Editing a nanobody against an archaeal TATA-box-binding protein

The target is TATA-box-binding protein from Archaea: MKRINFRIENIVASANLGMELDLYTLGKKLANVEYEPEQFPGAILKLRNPRASLLLFKNGKIICTGCRTEKEVRKAINQAVAILRKAQKK

The starting binder, a nanobody numbered sequentially along its chain, is: QVQLQESGGGLVQAGGSLRLSCAASGNSSELYFIGWYRQAPGKEREFVAGIFFQITYEADSVKGRFTISRDNAKNTVYLQMNSLKPEDTAVYYCAAFNFFTAKPYWGQGTQVTVSS

Here is the predicted structure of the unmutated complex.
């Protein structure tokens, strides 16, 4: 049987953090968060290890892009949750 | 690149319904966040609703009344507008956001007028 070779180039995953996100404050506090609401209603959090871009919405929904394995997706989301929880504590 | 054409605007009475369409052309249009924005005369443009794959987000001002959906076979995003109010009167724009460039691409707009 002849196999078709393929490569996963990108995994798009979503999650709901169950909490509201203050995108304005996150964009001001965190150097790796971009928030331009006139162009995009969410904020963009960029991670380096694993390399990922996470779209953050005010209602706590997030979209993780740029990972190539499920393990990387889990690491990226866990990392983002830790960052966001810390930044939103008083 | 993606190109966007809005349609489906018009005059409708308050309490009525209207469905806007945003036809996207170009390869891999489903890889963009597609959003609807509106601008009333003398006001700033505001976000209405958006969709990326199966993930949707509606602005608080329209939540429960407007629903965004996508037909990937037609490369078309729909905005179903129910329970329309005069304050929904605006030009509605479709926009595509490319995460790599962080810049939206705008359609030409379609007028929605809600009369009492």
């Amino acid at each position: 049987m002849k196999r078709i070779n393929f490569r996963i180039e990108n995994i798009v995953a979503s999650a709901n953090l169950g909490m509201e996100l203050d995108l304005y404050t996150l964009g001001k506090k965190l150097a790796n968060v971009e928030y331009e609401p006139e162009q995009f209603p969410g904020a963009i959090l960029k991670l380096r290890n694993p390399r990922a871009s996470l779209l953050l919405f005010k209602n706590g929904k997030i979209i993780c892009t740029g990972c190539r394995t499920e393990k990387e997706v889990r690491k990226a989301i866990n990392q983002a949750v830790a960052i966001l929880r810390k930044a939103q504590k008083k | 690149q993606v190109q966007l054409q809005e349609s489906g605007g018009g005059l409708v009475q308050a309490g009525g319904s209207l469905r806007l369409s945003c036809a996207a052309s170009g390869n891999s249009s489903e890889l963009y966040f597609i959003g609807w924005y509106r601008q009333a005369p003398g006001k700033e443009r505001e976000f209405v609703a958006g969709i990326f794959f199966q993930i949707t987000y509606e602005a608080d001002s329209v939540k429960g009344r407007f629903t965004i959906s996508r037909d990937n076979a037609k490369n078309t995003v729909y905005l179903q507008m129910n329970s329309l109010k005069p304050e929904d009167t605006a030009v509605y724009y479709c926009a595509a956001f490319n995460f790599f460039t962080a810049k939206p691409y705008w359609g030409q707009g379609t007028q929605v007028t809600v009369s009492s």

Every structure and every verdict on binding here comes from prediction, not measurement.

Do F to W at position 33 in CDR1 and F to H at position 53 in CDR2 make the binder–target association less stable? No, predicted stability rises, and this mutant becomes the current lead. W33 keeps the contacts with target F40, P41 and F57, while H53 still meets target V12. The larger ring may cover that hydrophobic patch better, though neither edit is tested alone.

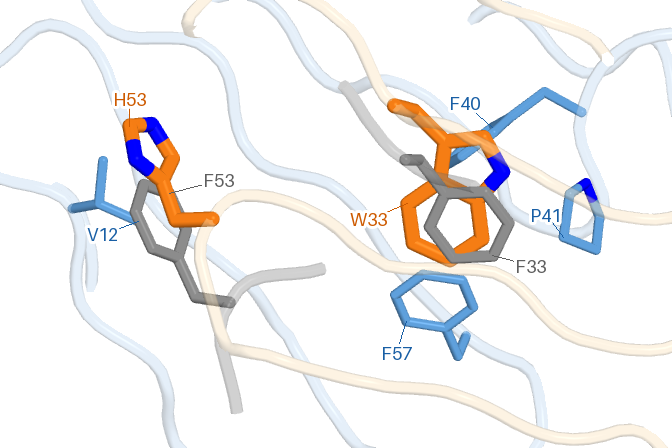
F to W at 33 and F to H at 53 near target V12, F40, P41 and F57, with old side chains gray, new ones orange and target residues blue. Each close-up shows one of several predicted models, with close polar atoms joined by dashes; the text goes by what most predictions agree on, which may be fewer bonds.

How do Y to K at position 57 in CDR2 and F to G at position 97 in CDR3 affect recognition of the target? Predicted recognition suffers badly. In the current lead, Y57 rests on target F57 and F97 on target Q39, F40 and I44. The mutant cannot be placed reliably, perhaps because both contacts are disturbed at once.

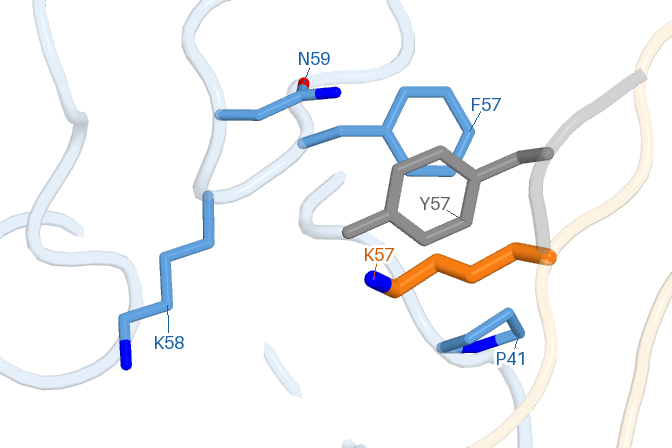
Y to K at 57 near target P41, F57, K58 and N59.

What happens to binding with F to L at position 52, F to W at position 99 and P to Y at position 104? It is predicted to weaken. In CDR2, L52 keeps target I63 but loses V12 and T65. In CDR3, W99 trades target F40, I44 and L55 for S53 and T65. New hydrogen bonds from Y104 to the target backbone at Q39 and F40 apparently do not compensate.

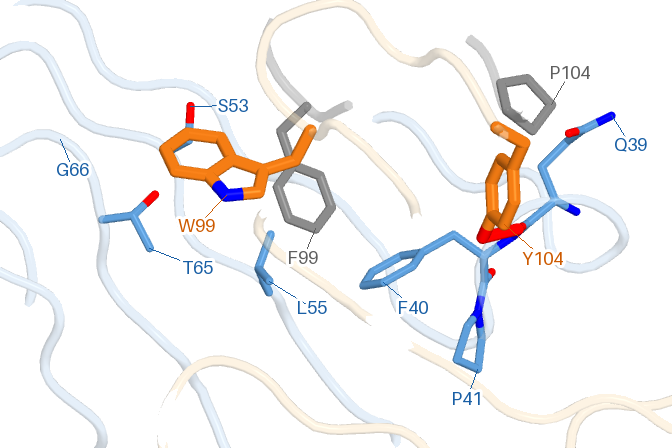
F to W at 99 and P to Y at 104 near target Q39, F40, S53, L55 and T65.

Do F to D at position 97, F to Y at position 99 and P to E at position 104 destabilise the association? Yes, modelled stability falls sharply. No dependable pose emerges. These CDR3 residues previously covered target Q39, F40, I44 and L55, and two new acids may suit that mostly nonpolar surface poorly.

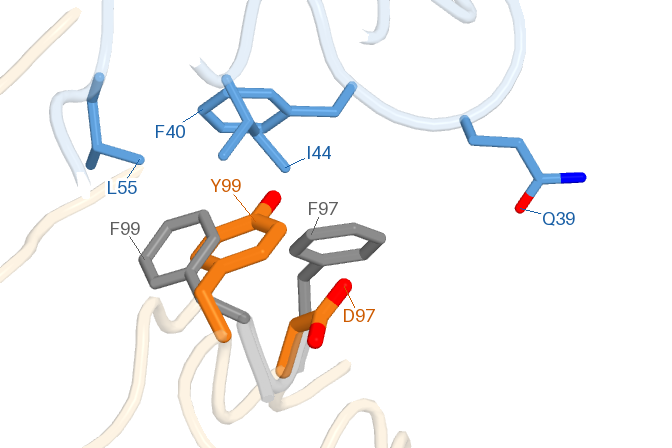
F to D at 97 and F to Y at 99 near target Q39, F40, I44 and L55.

Could you help me understand the effect of Y to N at position 57 on recognition? Recognition is predicted to suffer. N57 forms a hydrogen bond to target N59, but both it and binder W33 lose contact with target F57. Aromatic packing seems worth more here than the new polar bond.

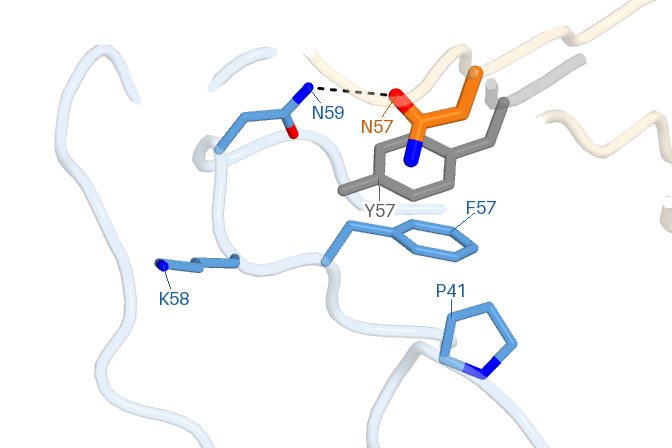
Y to N at 57 near target F57 and N59.

What if we go with F to I at position 52, F to Y at position 99 and A to Q at position 102 in CDR3? Predicted binding is roughly unchanged, so the current lead stays. I52 only grazes target I63, and Y99 keeps target L55 but exchanges F40 and I44 for T65. Q102 reaches target E34 and I44, which A102 did not, so gains may offset losses.

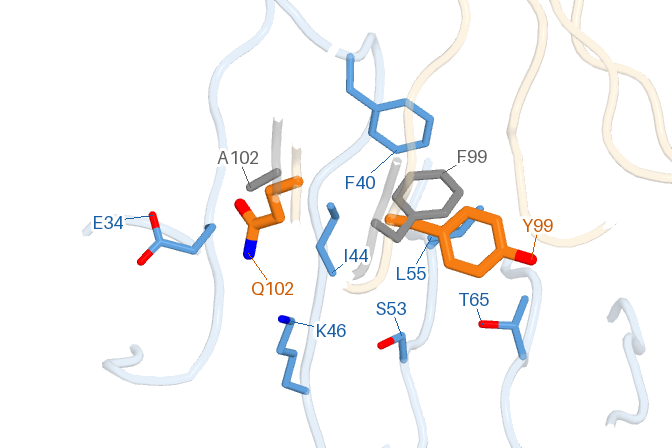
F to Y at 99 and A to Q at 102 near target E34, I44, L55 and T65.

Do W to F at position 33, T to P at position 56 and Y to D at position 57 make the association less stable? Yes, predicted stability drops. The model finds no convincing placement. In CDR2, the T56 backbone had hydrogen-bonded to target K61, which a rigid proline could disrupt, and D57 has no ring to lay against target F57.

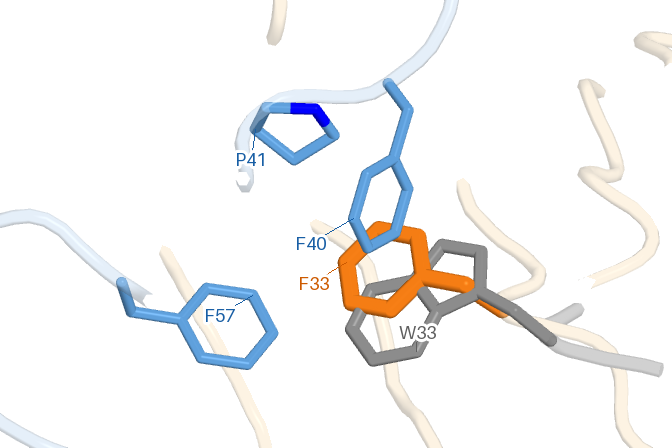
W to F at 33 near target F40, P41 and F57.

How does recognition respond to F to V at position 52 and H to R at position 53? It declines in the prediction. V52 keeps target I63 and swaps V12 and T65 for F57, while R53 still meets target V12. Binder Y57 leaves target F57 and binder F97 leaves target I44, so the cost may lie beyond the edited residues.

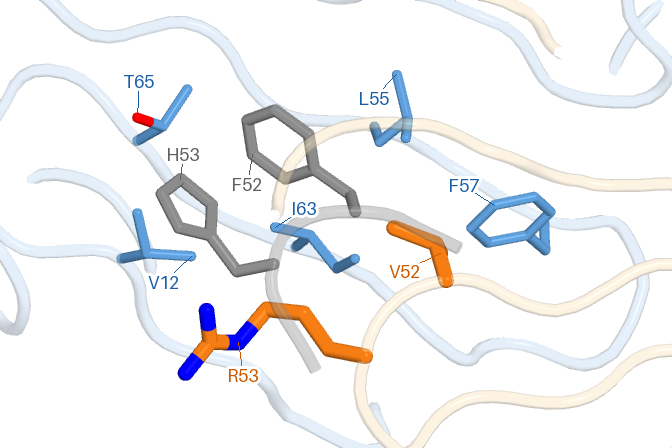
F to V at 52 and H to R at 53 near target V12, F57, I63 and T65.

What happens to binding with W to Y at position 33 and F to W at position 52? It is predicted to weaken greatly. The mutant has no trustworthy pose. W52 may be too bulky where F52 met target V12, I63 and T65, or Y33 may fit less well against target F40, P41 and F57.

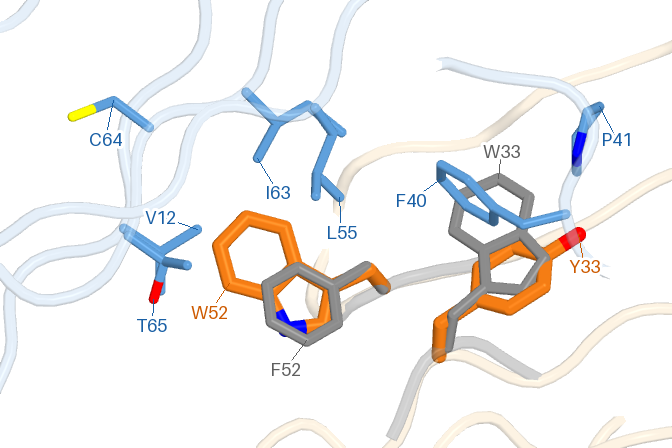
W to Y at 33 and F to W at 52, laid onto the earlier pose, near target V12, F40, P41 and I63.

Do F to K at position 97, F to L at position 99 and A to L at position 102 destabilise the complex? No, it is predicted to be far more stable, and this mutant becomes the current lead. K97 preserves the packing on target Q39, F40 and I44, adding a salt bridge to E34 and a hydrogen bond to Q39. L99 keeps target L55 and makes a backbone hydrogen bond to S53. L102 settles against target E34, I44 and K46. All three edits may contribute.

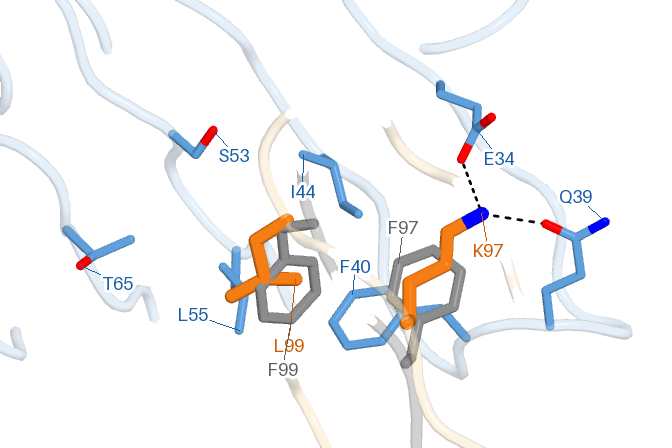
F to K at 97 and F to L at 99 near target E34, Q39, F40, I44 and L55.

What does E to G at position 30 in CDR1 do for recognition? Predicted recognition looks essentially the same, and the edit is not kept. E30 only brushes target N10 and G30 makes no lasting contact, so there is probably little to lose.

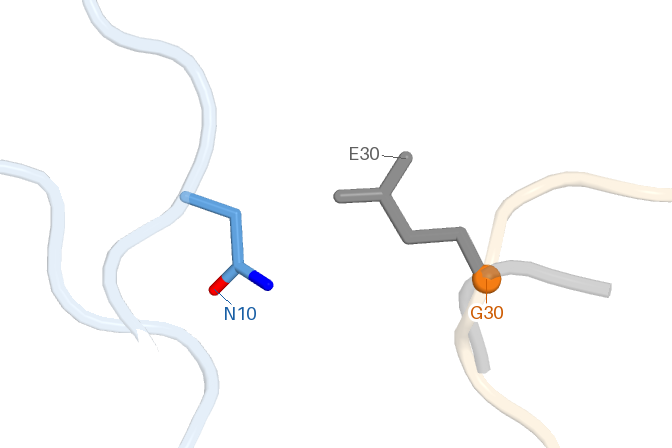
E to G at 30 near target N10.

What happens if we go with I to K at position 55 in CDR2? Predicted binding gets much weaker. K55 still touches target I63, though binder Y57 loses target P41. That small change hardly explains the drop, but repulsion from nearby target K61 could.

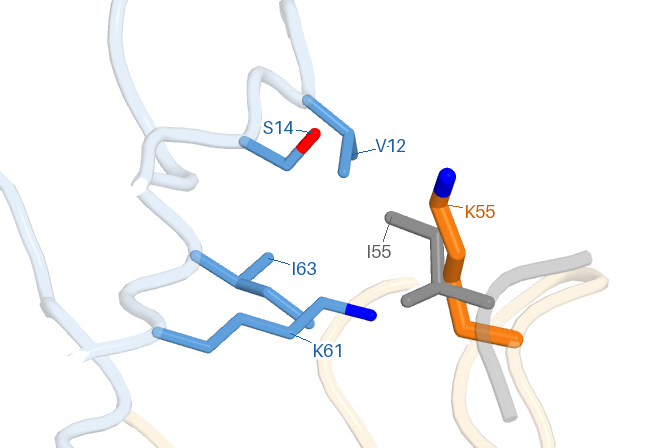
I to K at 55 near target K61 and I63.

Do F to I at position 52 and E to Y at position 58 make the association less stable? No, modelled stability is about the same, and the current lead stands. I52 loses target V12 but holds I63 and T65, which seems sufficient. Neither residue at 58, in CDR2, steadily touches the target.

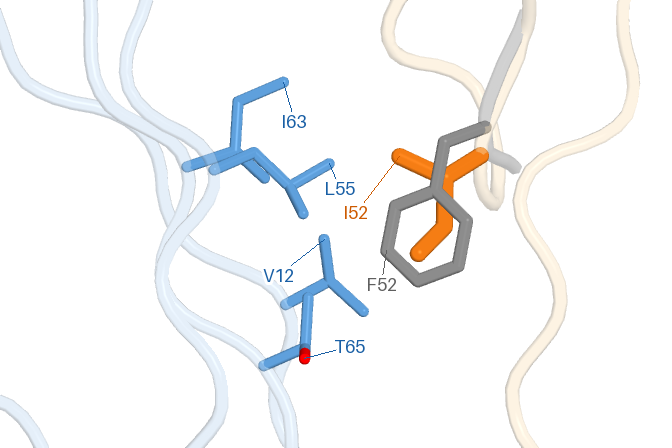
F to I at 52 near target V12, I63 and T65.

How does K to N at position 97 affect recognition? It suffers greatly in the prediction. N97 bonds to the backbone of target Q39 but loses the salt bridge to E34 and the packing on Q39, F40 and I44. Lysine's long carbon chain and charged tip probably both help.

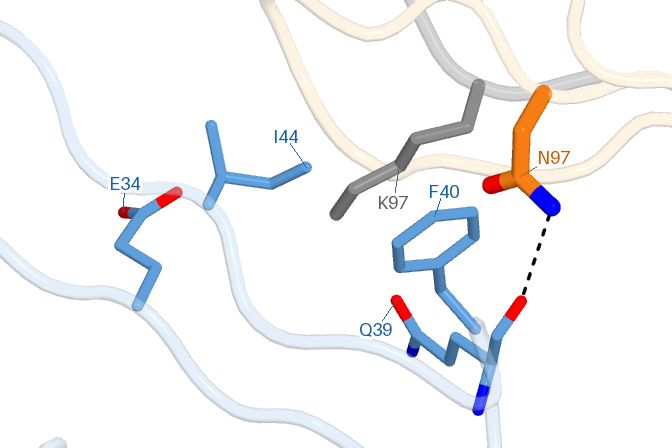
K to N at 97 near target E34, Q39, F40 and I44.

What happens to binding with H to L at position 53, I to D at position 55 and P to N at position 104? It is predicted to improve, making this mutant the current lead. The pose shifts, and D55 leaves target I63 to form a salt bridge with K61. L53 loses target V12, and N104 only skims target Q39. The charge pairing fits the poor result with K55, though it is not isolated.

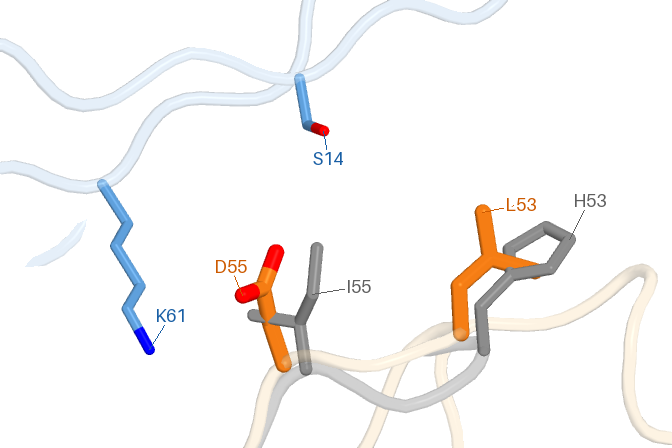
I to D at 55 and H to L at 53 near target S14 and K61, with the old binder laid onto the new pose.

Do W to F at position 33 and D to G at position 55 destabilise the association? Yes, predicted stability falls steeply. F33 keeps target F40 and P41 but loses F57, and G55 gives up the salt bridge to target K61. Either loss could be responsible.

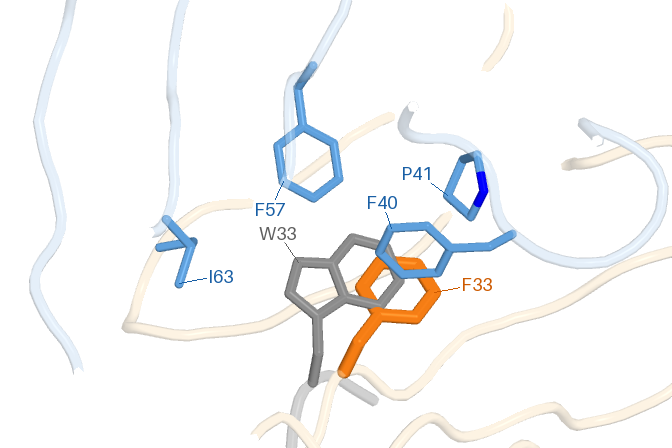
W to F at 33 near target F40, P41 and F57.

How does F to I at position 52, now alone, affect recognition? Predicted recognition improves, and this mutant becomes the current lead. I52 keeps target I63 and releases V12, while framework Y37 gains hydrogen bonds to the target backbone at P37 and F40. The smaller residue may let the shifted binder settle better, although earlier mutants containing it showed no gain.

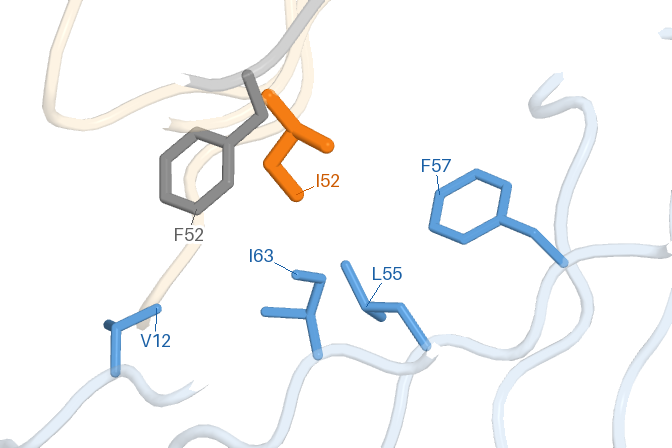
F to I at 52 near target V12 and I63.

What if we go with W to L at position 33, L to T at position 99 and L to H at position 102? Predicted binding gets far weaker. L33 keeps target F40 but loses P41, and T99 moves from target V12 to L55. H102 firms up light contacts with target I44 and S53, but framework R45 and W106 lose target E38 and Q39. The blame cannot be assigned to one edit.

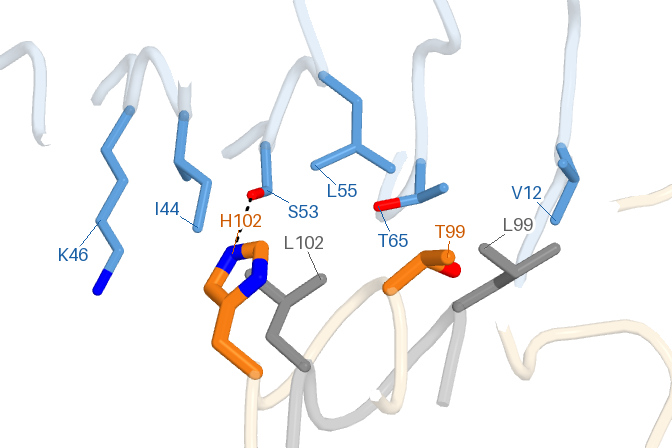
L to T at 99 and L to H at 102 near target V12, I44, S53 and L55.

Do L to N at position 99 and N to Q at position 104 make the association less stable? Yes, it is predicted to be much less stable. N99 retains the contact with target V12 and the backbone bond to T65, and Q104 gains a bond to the backbone of target Q39. The contacts do not explain the loss, though burying a polar amide beside V12 may be costly.

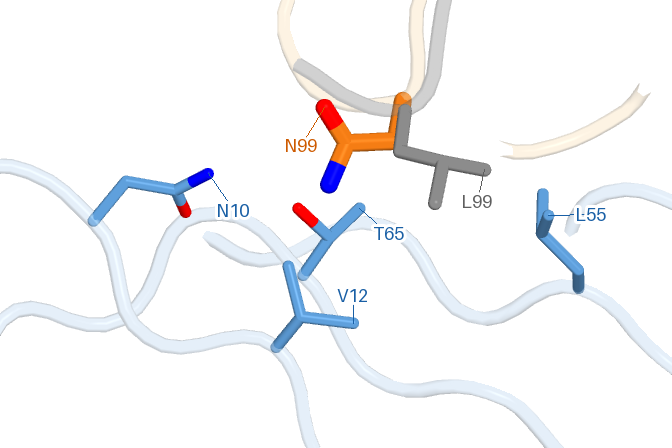
L to N at 99 near target V12, L55 and T65.

The best design overall, predicted to bind far better than the start, is the current lead: QVQLQESGGGLVQAGGSLRLSCAASGNSSELYWIGWYRQAPGKEREFVAGIILQDTYEADSVKGRFTISRDNAKNTVYLQMNSLKPEDTAVYYCAAKNLFTLKNYWGQGTQVTVSS

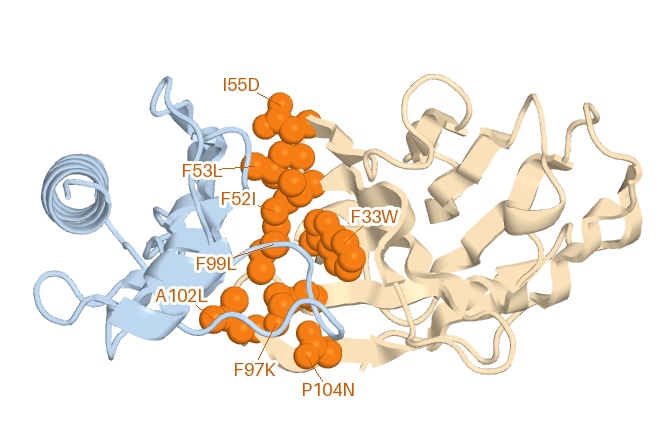
The final complex, with the target pale blue, the binder pale orange and side chains that differ from the start as orange spheres.

The predictions favor hydrophobic cover for this target's exposed nonpolar residues: binder W33 on target F40 and P41, F47 on P41, aromatic Y57 on F57, medium-sized I52 on I63, and L99 on V12. Binder Y37 and R45 hydrogen-bond to the backbone of the target loop running from P37 to F40.

They also favor an acid at binder position 55, facing target K61, and a long side chain at 97, against target F40. Lysine serves well there, although its salt bridge to target E34 is not evident in the final pose. Binder positions 30 and 58 appear to matter little.

The predictions argue most directly against lysine at binder position 55 and short polar residues at 57 or 97. Mutants with smaller residues at 33, tryptophan at 52 or small polar residues at 99 also fare poorly, though always alongside other edits.